# Fitting a nanobody to a sensor histidine kinase

The nanobody studied here covers a helical surface on a sensor histidine kinase from Euryarchaeota. Methionines, leucines and aromatic rings make much of that surface hydrophobic, with polar and charged side chains among them.

Target sequence: MATIDFADYTRNLLDFLSKSYFMESKSIKLNSKIGNVYLGMDTAMPLGMIINELVSNSLKHGFQNAVEGNVNVTLELNGNEFTLEVSDDGIGFPENVDFRKTTSLGLQLVTTLVDQINGTIELERTRGTSFKIHFKELKCKVKV

Starting nanobody: EVQLVESGGGLVQAGGSLRLSCVASGITLSKYGAAWYRQPPGNERDWVATILPDKTIYADSVKGRFTVSRDNAKNTLYLQMNSLEPEDTATYYCWDYGNLIWGQGTLVTVSS

Backbone model:
């Protein structure tokens, strides 16, 4: 029913997370690049939850010995497919850990929500950690 | 004043039950997403359960034992916790994804 300006929502969420985790002498920037995208709340809230967990993980674990770094959140639309990317330039996700099988409860929520929106998720470890989530905006209404 | 206030925590024996409440004041609790998280002593805050408009989602460790619900007339989120285990000992927090606000937390201690 309601829609939300997802760029604005994401900026507010990242501002909140920055304040919640910025109690240390580190200069970690949280950046977003989301165009003028309005999403229904039944799509926007799962994405917000995914962003919340992934950015929190980057802040908790990604910059253990660093004094500065970046966490980036992007949402792009190519054709009819969205790509949400949450990435950091930190120490990287551990090589010998499968994020789908981890006992981390935040990543359990992420994988559950990705499945809920009928999407896919992949992890890249080349420079820090990057999660890419691909999905289509599924409309629940029947064509008249 | 805008706040979320959790209550209902306490000391309970393993196998027991508790019902937590989270009352919003100064704002309307978001109908689009709210959650319970918990922070075990000496550990980080972990996700427990999320309520969306048309479904609820639970961490595997609490499925079948915990139920999240809401009462919009009372502006309140609930967590019914059954078959409690010592591993459920934590401070429990509510979170409102729409309003981007945490509660203060309520302590649950489960003794063997």
């Amino acid at each position: 029913m309601a829609t939300i300006d997802f760029a604005d929502y994401t900026r507010n969420l990242l501002d909140f997370l920055s304040k919640s985790y910025f109690m240390e002498s580190k200069s970690i920037k949280l950046n977003s690049k989301i165009g003028n995208v309005y999403l229904g709340m039944d799509t926007a809230m799962p994405l917000g939850m995914i962003i919340n967990e992934l950015v929190s993980n980057s802040l908790k674990h990604g910059f253990q010995n660093a004094v500065e770094g970046n966490v980036n959140v992007t949402l792009e639309l190519n054709g009819n497919e969205f790509t949400l990317e949450v990435s950091d330039d930190g120490i990287g996700f551990p090589e010998n850990v499968d994020f789908r099988k981890t006992t981390s409860l935040g990543l359990q929520l992420v994988t559950t929500l990705v499945d809920q929106i009928n999407g896919t998720i992949e992890l890249e470890r080349t420079r820090g950690t990057s999660f890419k989530i691909h999905f289509k905006e599924l409309k629940c209404k029947v064509k008249v | 004043e805008v706040q979320l206030v959790e209550s209902g925590g306490g000391l309970v024996q393993a196998g027991g039950s508790l019902r937590l409440s989270c009352v919003a004041s100064g704002i309307t609790l978001s109908k689009y997403g709210a959650a319970w998280y918990r922070q075990p002593p000496g550990n980080e805050r972990d996700w427990v359960a999320t309520i969306l408009p048309d479904k609820t989602i639970y961490a595997d460790s609490v499925k079948g034992r915990f139920t999240v619900s809401r009462d919009n007339a009372k502006n309140t989120l609930y967590l019914q916790m059954n078959s409690l285990e010592p591993e459920d000992t934590a401070t429990y927090y509510c979170w409102d994804y729409g309003n981007l606000i945490w509660g203060q937390g309520t302590l649950v201690t489960v003794s063997s």

Every effect comes from comparing predicted interfaces, so structures and outcomes alike are computed, not measured. Residues are numbered sequentially along each chain, without an antibody scheme.

Initially, the binder's CDR1 loop rests on target Met41 and Met45, CDR2 on Met49, and CDR3 on Tyr9, Asn12, Leu13, Phe16 and Met49. The framework reaches target Phe16, Glu53, Lys60 and Leu109. Each design edits the best nanobody so far, called the template.

## 1. Positions 57 and 100

What happens when we change isoleucine 57 to methionine in CDR2 and leucine 100 to serine in CDR3?

Predicted binding is much weaker, and no reliable pose emerges. Leu100 lay against target Tyr9, Asn12 and Leu13, whereas Ile57 only grazed the surface. That makes the small, polar serine the likelier cause, though neither edit is isolated.

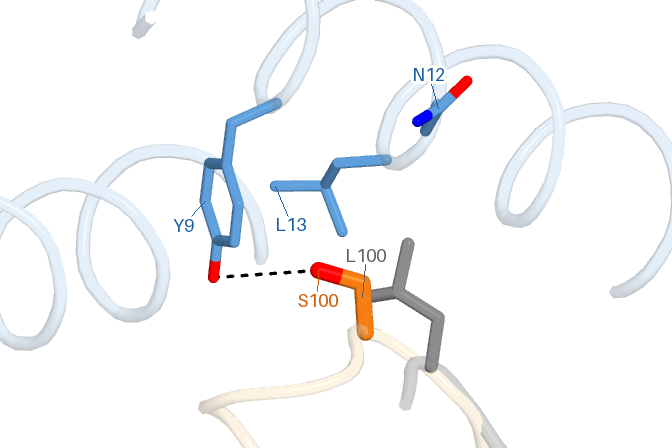
Leucine 100 to serine, with the old side chain gray, the new one orange, and target Tyr9, Asn12 and Leu13 blue. Only one of the repeated predictions is pictured each time, with dashes for its possible hydrogen bonds; some don't hold up in repeat predictions, and the text doesn't count them.

## 2. Position 100

How about a larger residue, leucine 100 to tyrosine?

The predicted effect is negative. The ring keeps target Tyr9 and Leu13 but loses Asn12, suggesting a poorer fit in this template.

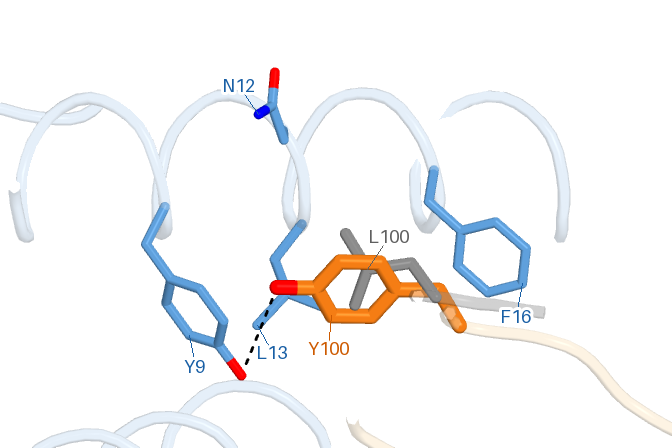
Leucine 100 to tyrosine beside target Tyr9, Asn12, Leu13 and Phe16.

## 3. Positions 52 and 57

What follows from two CDR2 edits, leucine 52 to arginine and isoleucine 57 to methionine?

Predicted binding is reduced. Arg52 retains target Met49, adds Pro46 and hydrogen-bonds to Gln116, while Met57 settles on target Leu113. Contacts also appear elsewhere, so the interactions leave this decline unexplained.

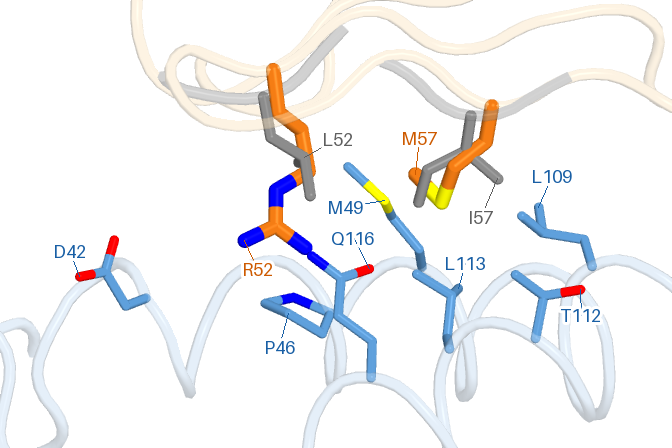
Leucine 52 to arginine and isoleucine 57 to methionine near target Pro46, Met49, Leu113 and Gln116.

## 4. Position 52

And leucine 52 to lysine, alone?

This is computed to be strongly unfavorable, leaving the binder's placement uncertain. Leucine covered target Met49, and a charged group may be hard to accommodate beside that hydrophobic side chain.

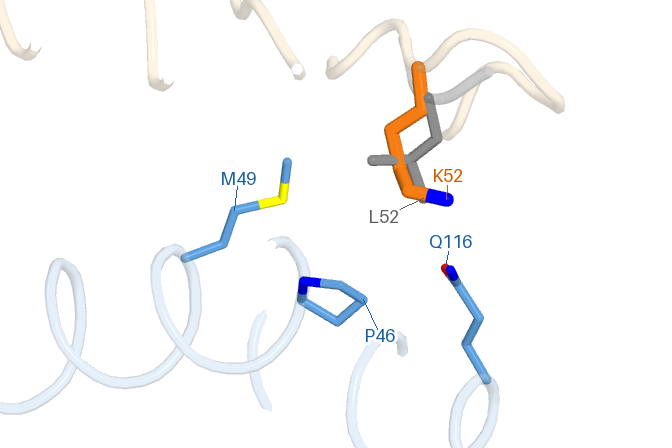
Leucine 52 to lysine with target Pro46, Met49 and Gln116.

## 5. Positions 33 and 100

What do we expect from glycine 33 to alanine in CDR1, with leucine 100 to serine?

Predicted binding is sharply reduced, with no dependable pose. Gly33 only brushed target Met49. Serine 100 is shared with design 1, again pointing to lost hydrophobic packing, without proving it.

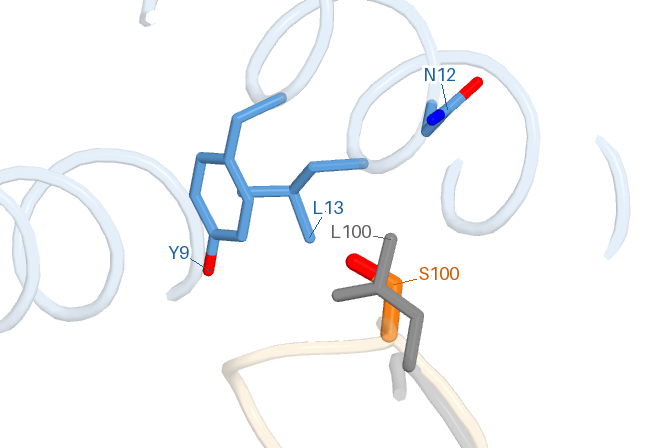
Leucine 100 to serine facing target Tyr9, Asn12 and Leu13.

## 6. Positions 52 and 98

How does leucine 52 to phenylalanine fare alongside glycine 98 to threonine in CDR3?

Predicted binding is essentially unchanged, so the template stays. Phe52 extends from target Met49 to Leu113 and Gln116, and Thr98 meets target Met41. Touching more of the surface need not bring a predicted gain.

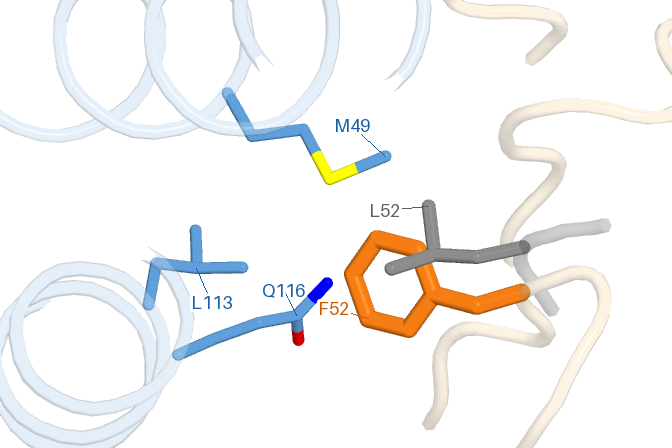
Leucine 52 to phenylalanine among target Met49, Leu113 and Gln116.

## 7. Position 97

What if we change tyrosine 97 to serine in CDR3?

Predicted binding is improved, and this becomes the template. The backbone hydrogen bond to target Tyr9 survives, while the ring's contact with target Met49 disappears. Perhaps the smaller residue lets the loop sit more comfortably, though the contacts alone do not show why.

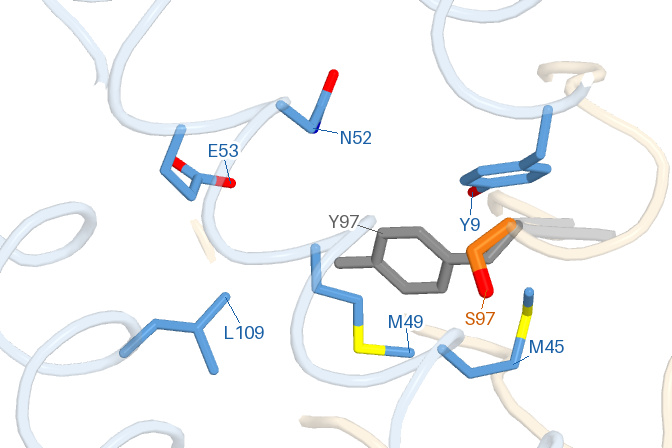
Tyrosine 97 to serine near target Tyr9, Met45, Met49 and Glu53.

## 8. Positions 57 and 95

Where do isoleucine 57 to asparagine and, in CDR3, tryptophan 95 to methionine take us?

The predicted effect is strongly negative. In the template, Ile57 rests on target Thr112 and Trp95 on target Asn52. The binder now adopts a different pose, with Asn57 hydrogen-bonding to the backbone of target Lys19 and Met95 against target Phe16. One or both original residues may help set the orientation.

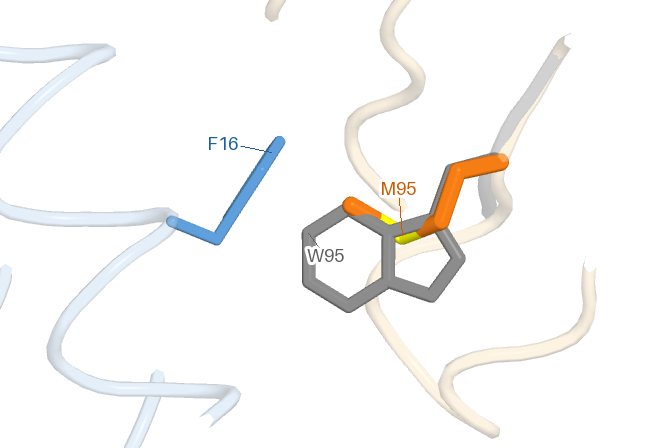
Tryptophan 95 to methionine by target Phe16, with the old binder laid onto the new pose.

## 9. Position 98

What does glycine 98 to lysine do?

It leaves predicted binding about the same and is not kept. Lysine lies along target Met41 and Met45, where glycine offered little, but binder Thr50 loses target Met49. The two changes may cancel.

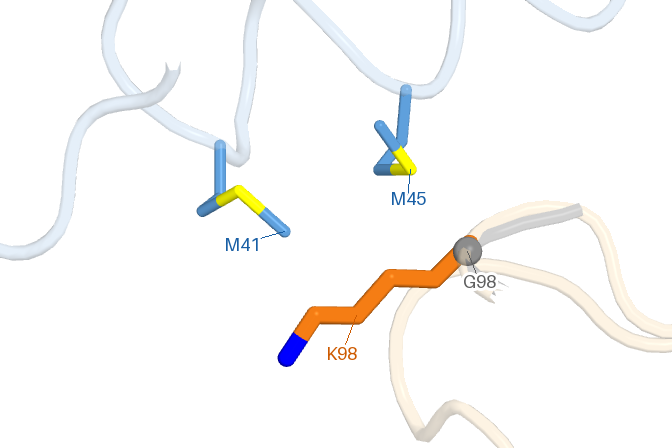
Glycine 98 to lysine beside target Met41 and Met45.

## 10. Positions 34 and 95

What comes of alanine 34 to tyrosine in CDR1, with tryptophan 95 to serine?

Predicted binding is far weaker, and the complex cannot be modelled with confidence. Ala34 had no consistent target contact, while Trp95 touched target Asn52. Both designs replacing this tryptophan fare badly, suggesting its bulk matters, but each carries another edit.

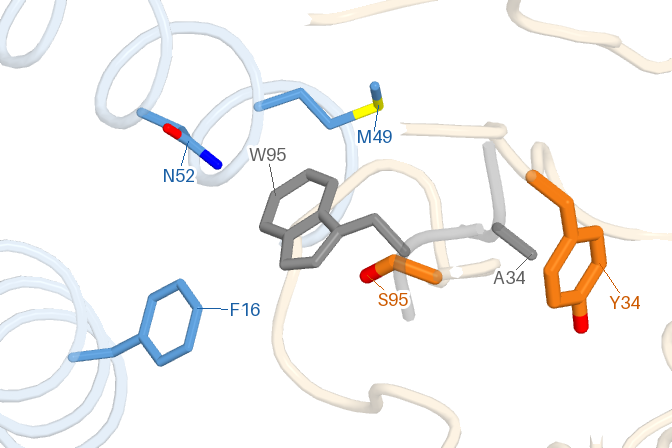
Tryptophan 95 to serine and alanine 34 to tyrosine near target Phe16, Met49 and Asn52.

## 11. Positions 55 and 57

How does CDR2 respond to lysine 55 to arginine and isoleucine 57 to phenylalanine?

The predicted effect is roughly neutral, and the template stands. Arg55 preserves the hydrogen bond to target Gln116, Phe57 stays on target Thr112, and both add packing against Gln116. Similar chemistry seems to do similar work.

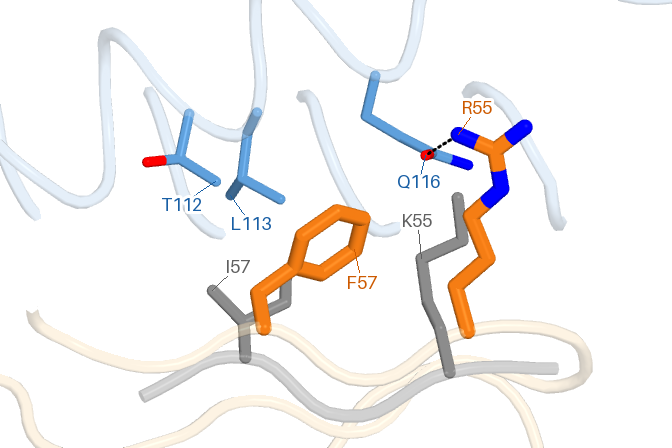
Lysine 55 to arginine and isoleucine 57 to phenylalanine with target Thr112, Leu113 and Gln116.

## 12. Positions 52 and 100

What about leucine 52 to valine together with leucine 100 to glycine?

The pair is computed to be highly unfavorable and yields no trustworthy pose. Leu52 covered target Met49, and in this template Leu100 spans target Tyr9, Asn12, Leu13 and Phe16. Shortening one side chain and deleting the other probably strips packing from both patches.

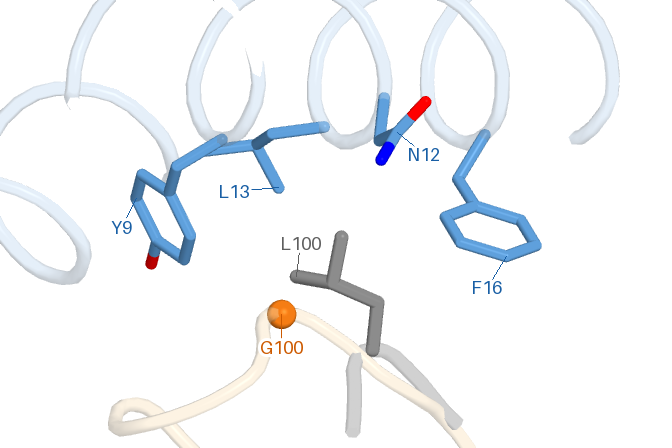
Leucine 100 to glycine opposite target Tyr9, Asn12, Leu13 and Phe16.

## 13. Positions 53 and 100

What happens with proline 53 to arginine in CDR2, plus leucine 100 to tyrosine?

Predicted binding is stronger, and both edits enter the template. Proline hardly reached target Asp42, whereas the positive arginine forms a salt bridge with it. Tyr100 keeps leucine's partners and hydrogen-bonds to target Asn12. Binder Tyr32 also gains target Asp42, and Leu52 gains target Leu113.

Recall that tyrosine 100 was unfavorable in design 2. Either the arginine outweighs it or the altered surroundings suit it better, and this pair cannot tell us which.

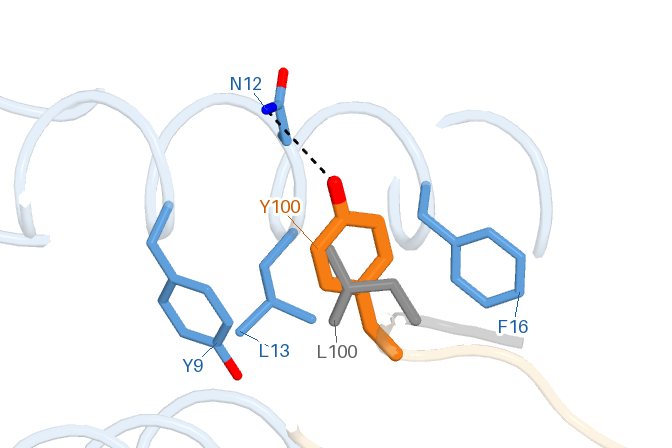
Leucine 100 to tyrosine against target Tyr9, Asn12, Leu13 and Phe16.

## 14. Positions 98 and 100

How does glycine 98 to lysine combine with tyrosine 100 to isoleucine?

The predicted effect is positive, and both are carried forward. Lys98 lies on target Met41 and Met45, presumably using its hydrocarbon stem. Ile100 gives up the hydrogen bond but keeps tyrosine's packing partners. Binder Trp95 shifts from target Met49 and Asn52 to Leu13 and Phe16, while binder Leu52 leaves target Leu113. Lysine was neutral on an earlier template, so the gain may reflect isoleucine or the combination.

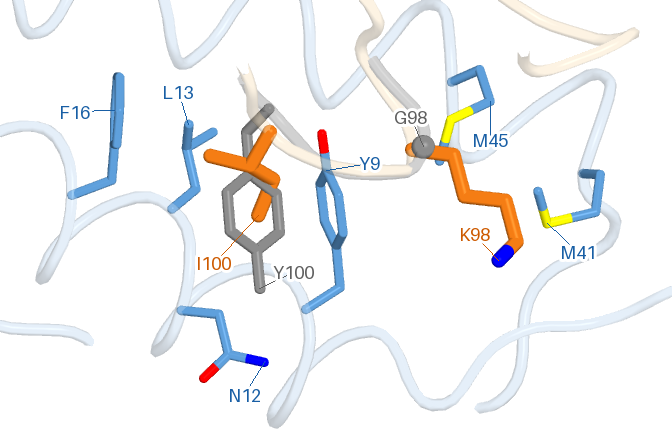
Tyrosine 100 to isoleucine and glycine 98 to lysine with target Tyr9, Asn12, Leu13, Phe16, Met41 and Met45.

## 15. Positions 55 and 97

What should lysine 55 to isoleucine and serine 97 to arginine do?

Predicted binding is greatly reduced, with no convincing pose. Lys55 only skims target Gln116 in this template, but Ser97 hydrogen-bonds to target Tyr9 and touches Met49. Arginine may crowd that site, consistent with serine outperforming tyrosine, although the edit at 55 could contribute.

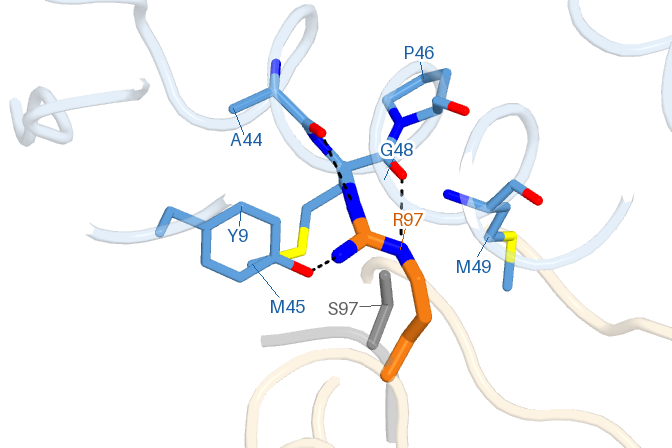
Serine 97 to arginine amid target Tyr9, Met45, Gly48 and Met49.

## 16. Positions 52 and 100

What of two conservative edits, leucine 52 to isoleucine and isoleucine 100 to valine?

Predicted binding is weaker. Leu52 rested on target Gln116, which Ile52 merely grazes, and the shorter Val100 loses target Asn12. Binder Glu44 also loses its salt bridge to target Lys60, though binder Arg45 gains a backbone hydrogen bond there. Small differences in shape appear to spread across the interface.

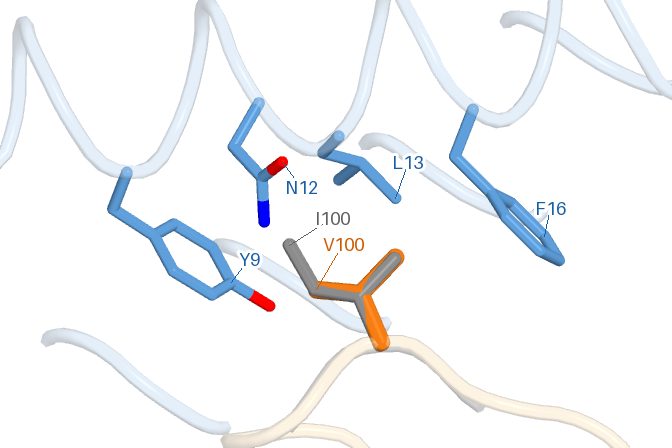
Isoleucine 100 to valine beside target Tyr9, Asn12, Leu13 and Phe16.

## 17. Positions 34 and 50

How does alanine 34 to tyrosine fare with threonine 50 to leucine in CDR2?

Together they are computed to be unfavorable. Tyr34, like alanine, scarcely meets target Met49, and position 50 trades Met49 for target Leu109 and Leu113. Binder Trp47 gains a hydrogen bond to the backbone of target Leu105. However, binder Tyr37 loses its hydrogen bond and packing with target Glu53, and Tyr32 leaves target Asp42, which may outweigh the gains.

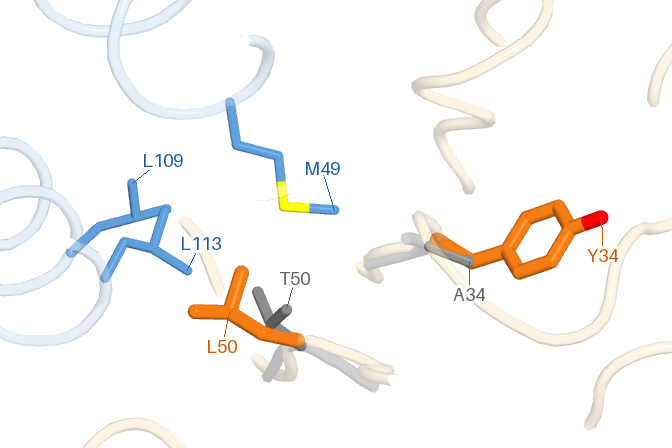
Threonine 50 to leucine and alanine 34 to tyrosine near target Met49, Leu109 and Leu113.

## What this target wants

Design 14 is the best overall, with predicted binding much stronger than at the start and a confidently modelled interface. It carries proline 53 to arginine, tyrosine 97 to serine, glycine 98 to lysine and leucine 100 to isoleucine.

Final nanobody: EVQLVESGGGLVQAGGSLRLSCVASGITLSKYGAAWYRQPPGNERDWVATILRDKTIYADSVKGRFTVSRDNAKNTLYLQMNSLEPEDTATYYCWDSKNIIWGQGTLVTVSS

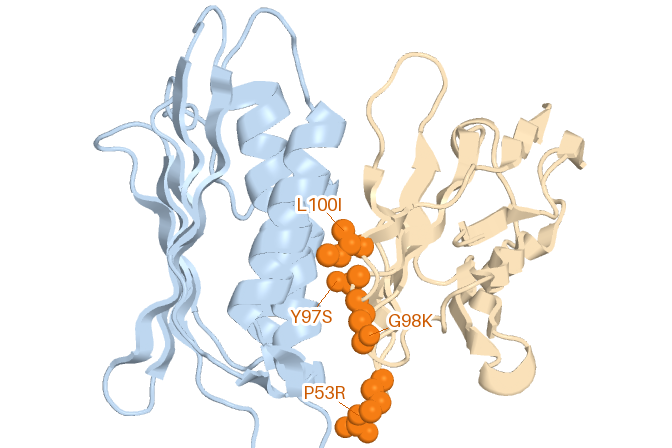
The final complex, with the target pale blue, the binder pale orange and side chains that differ from the start as orange spheres.

The predictions favor hydrophobic cover for the target's Tyr9, Leu13 and Phe16 patch, supplied by binder Ile100, Trp95 and Trp102. They favor a small residue at 97, where serine is the only gain isolated by a single edit. In combination with other edits, they also favor arginine at 53 facing target Asp42 and lysine at 98 across target Met41 and Met45.

Around these, the best model retains binder Tyr32 on the same methionines, Thr50 on target Met49, and leucine at 52. Its framework pairs Tyr37 with target Glu53, Glu44 with target Lys60, and Trp47 with target Leu105 and Leu109.

The predictions argue against lysine at 52. On the less certain evidence of paired edits, they also discourage arginine at 52 or 97, very small residues at 100, and replacing Trp95.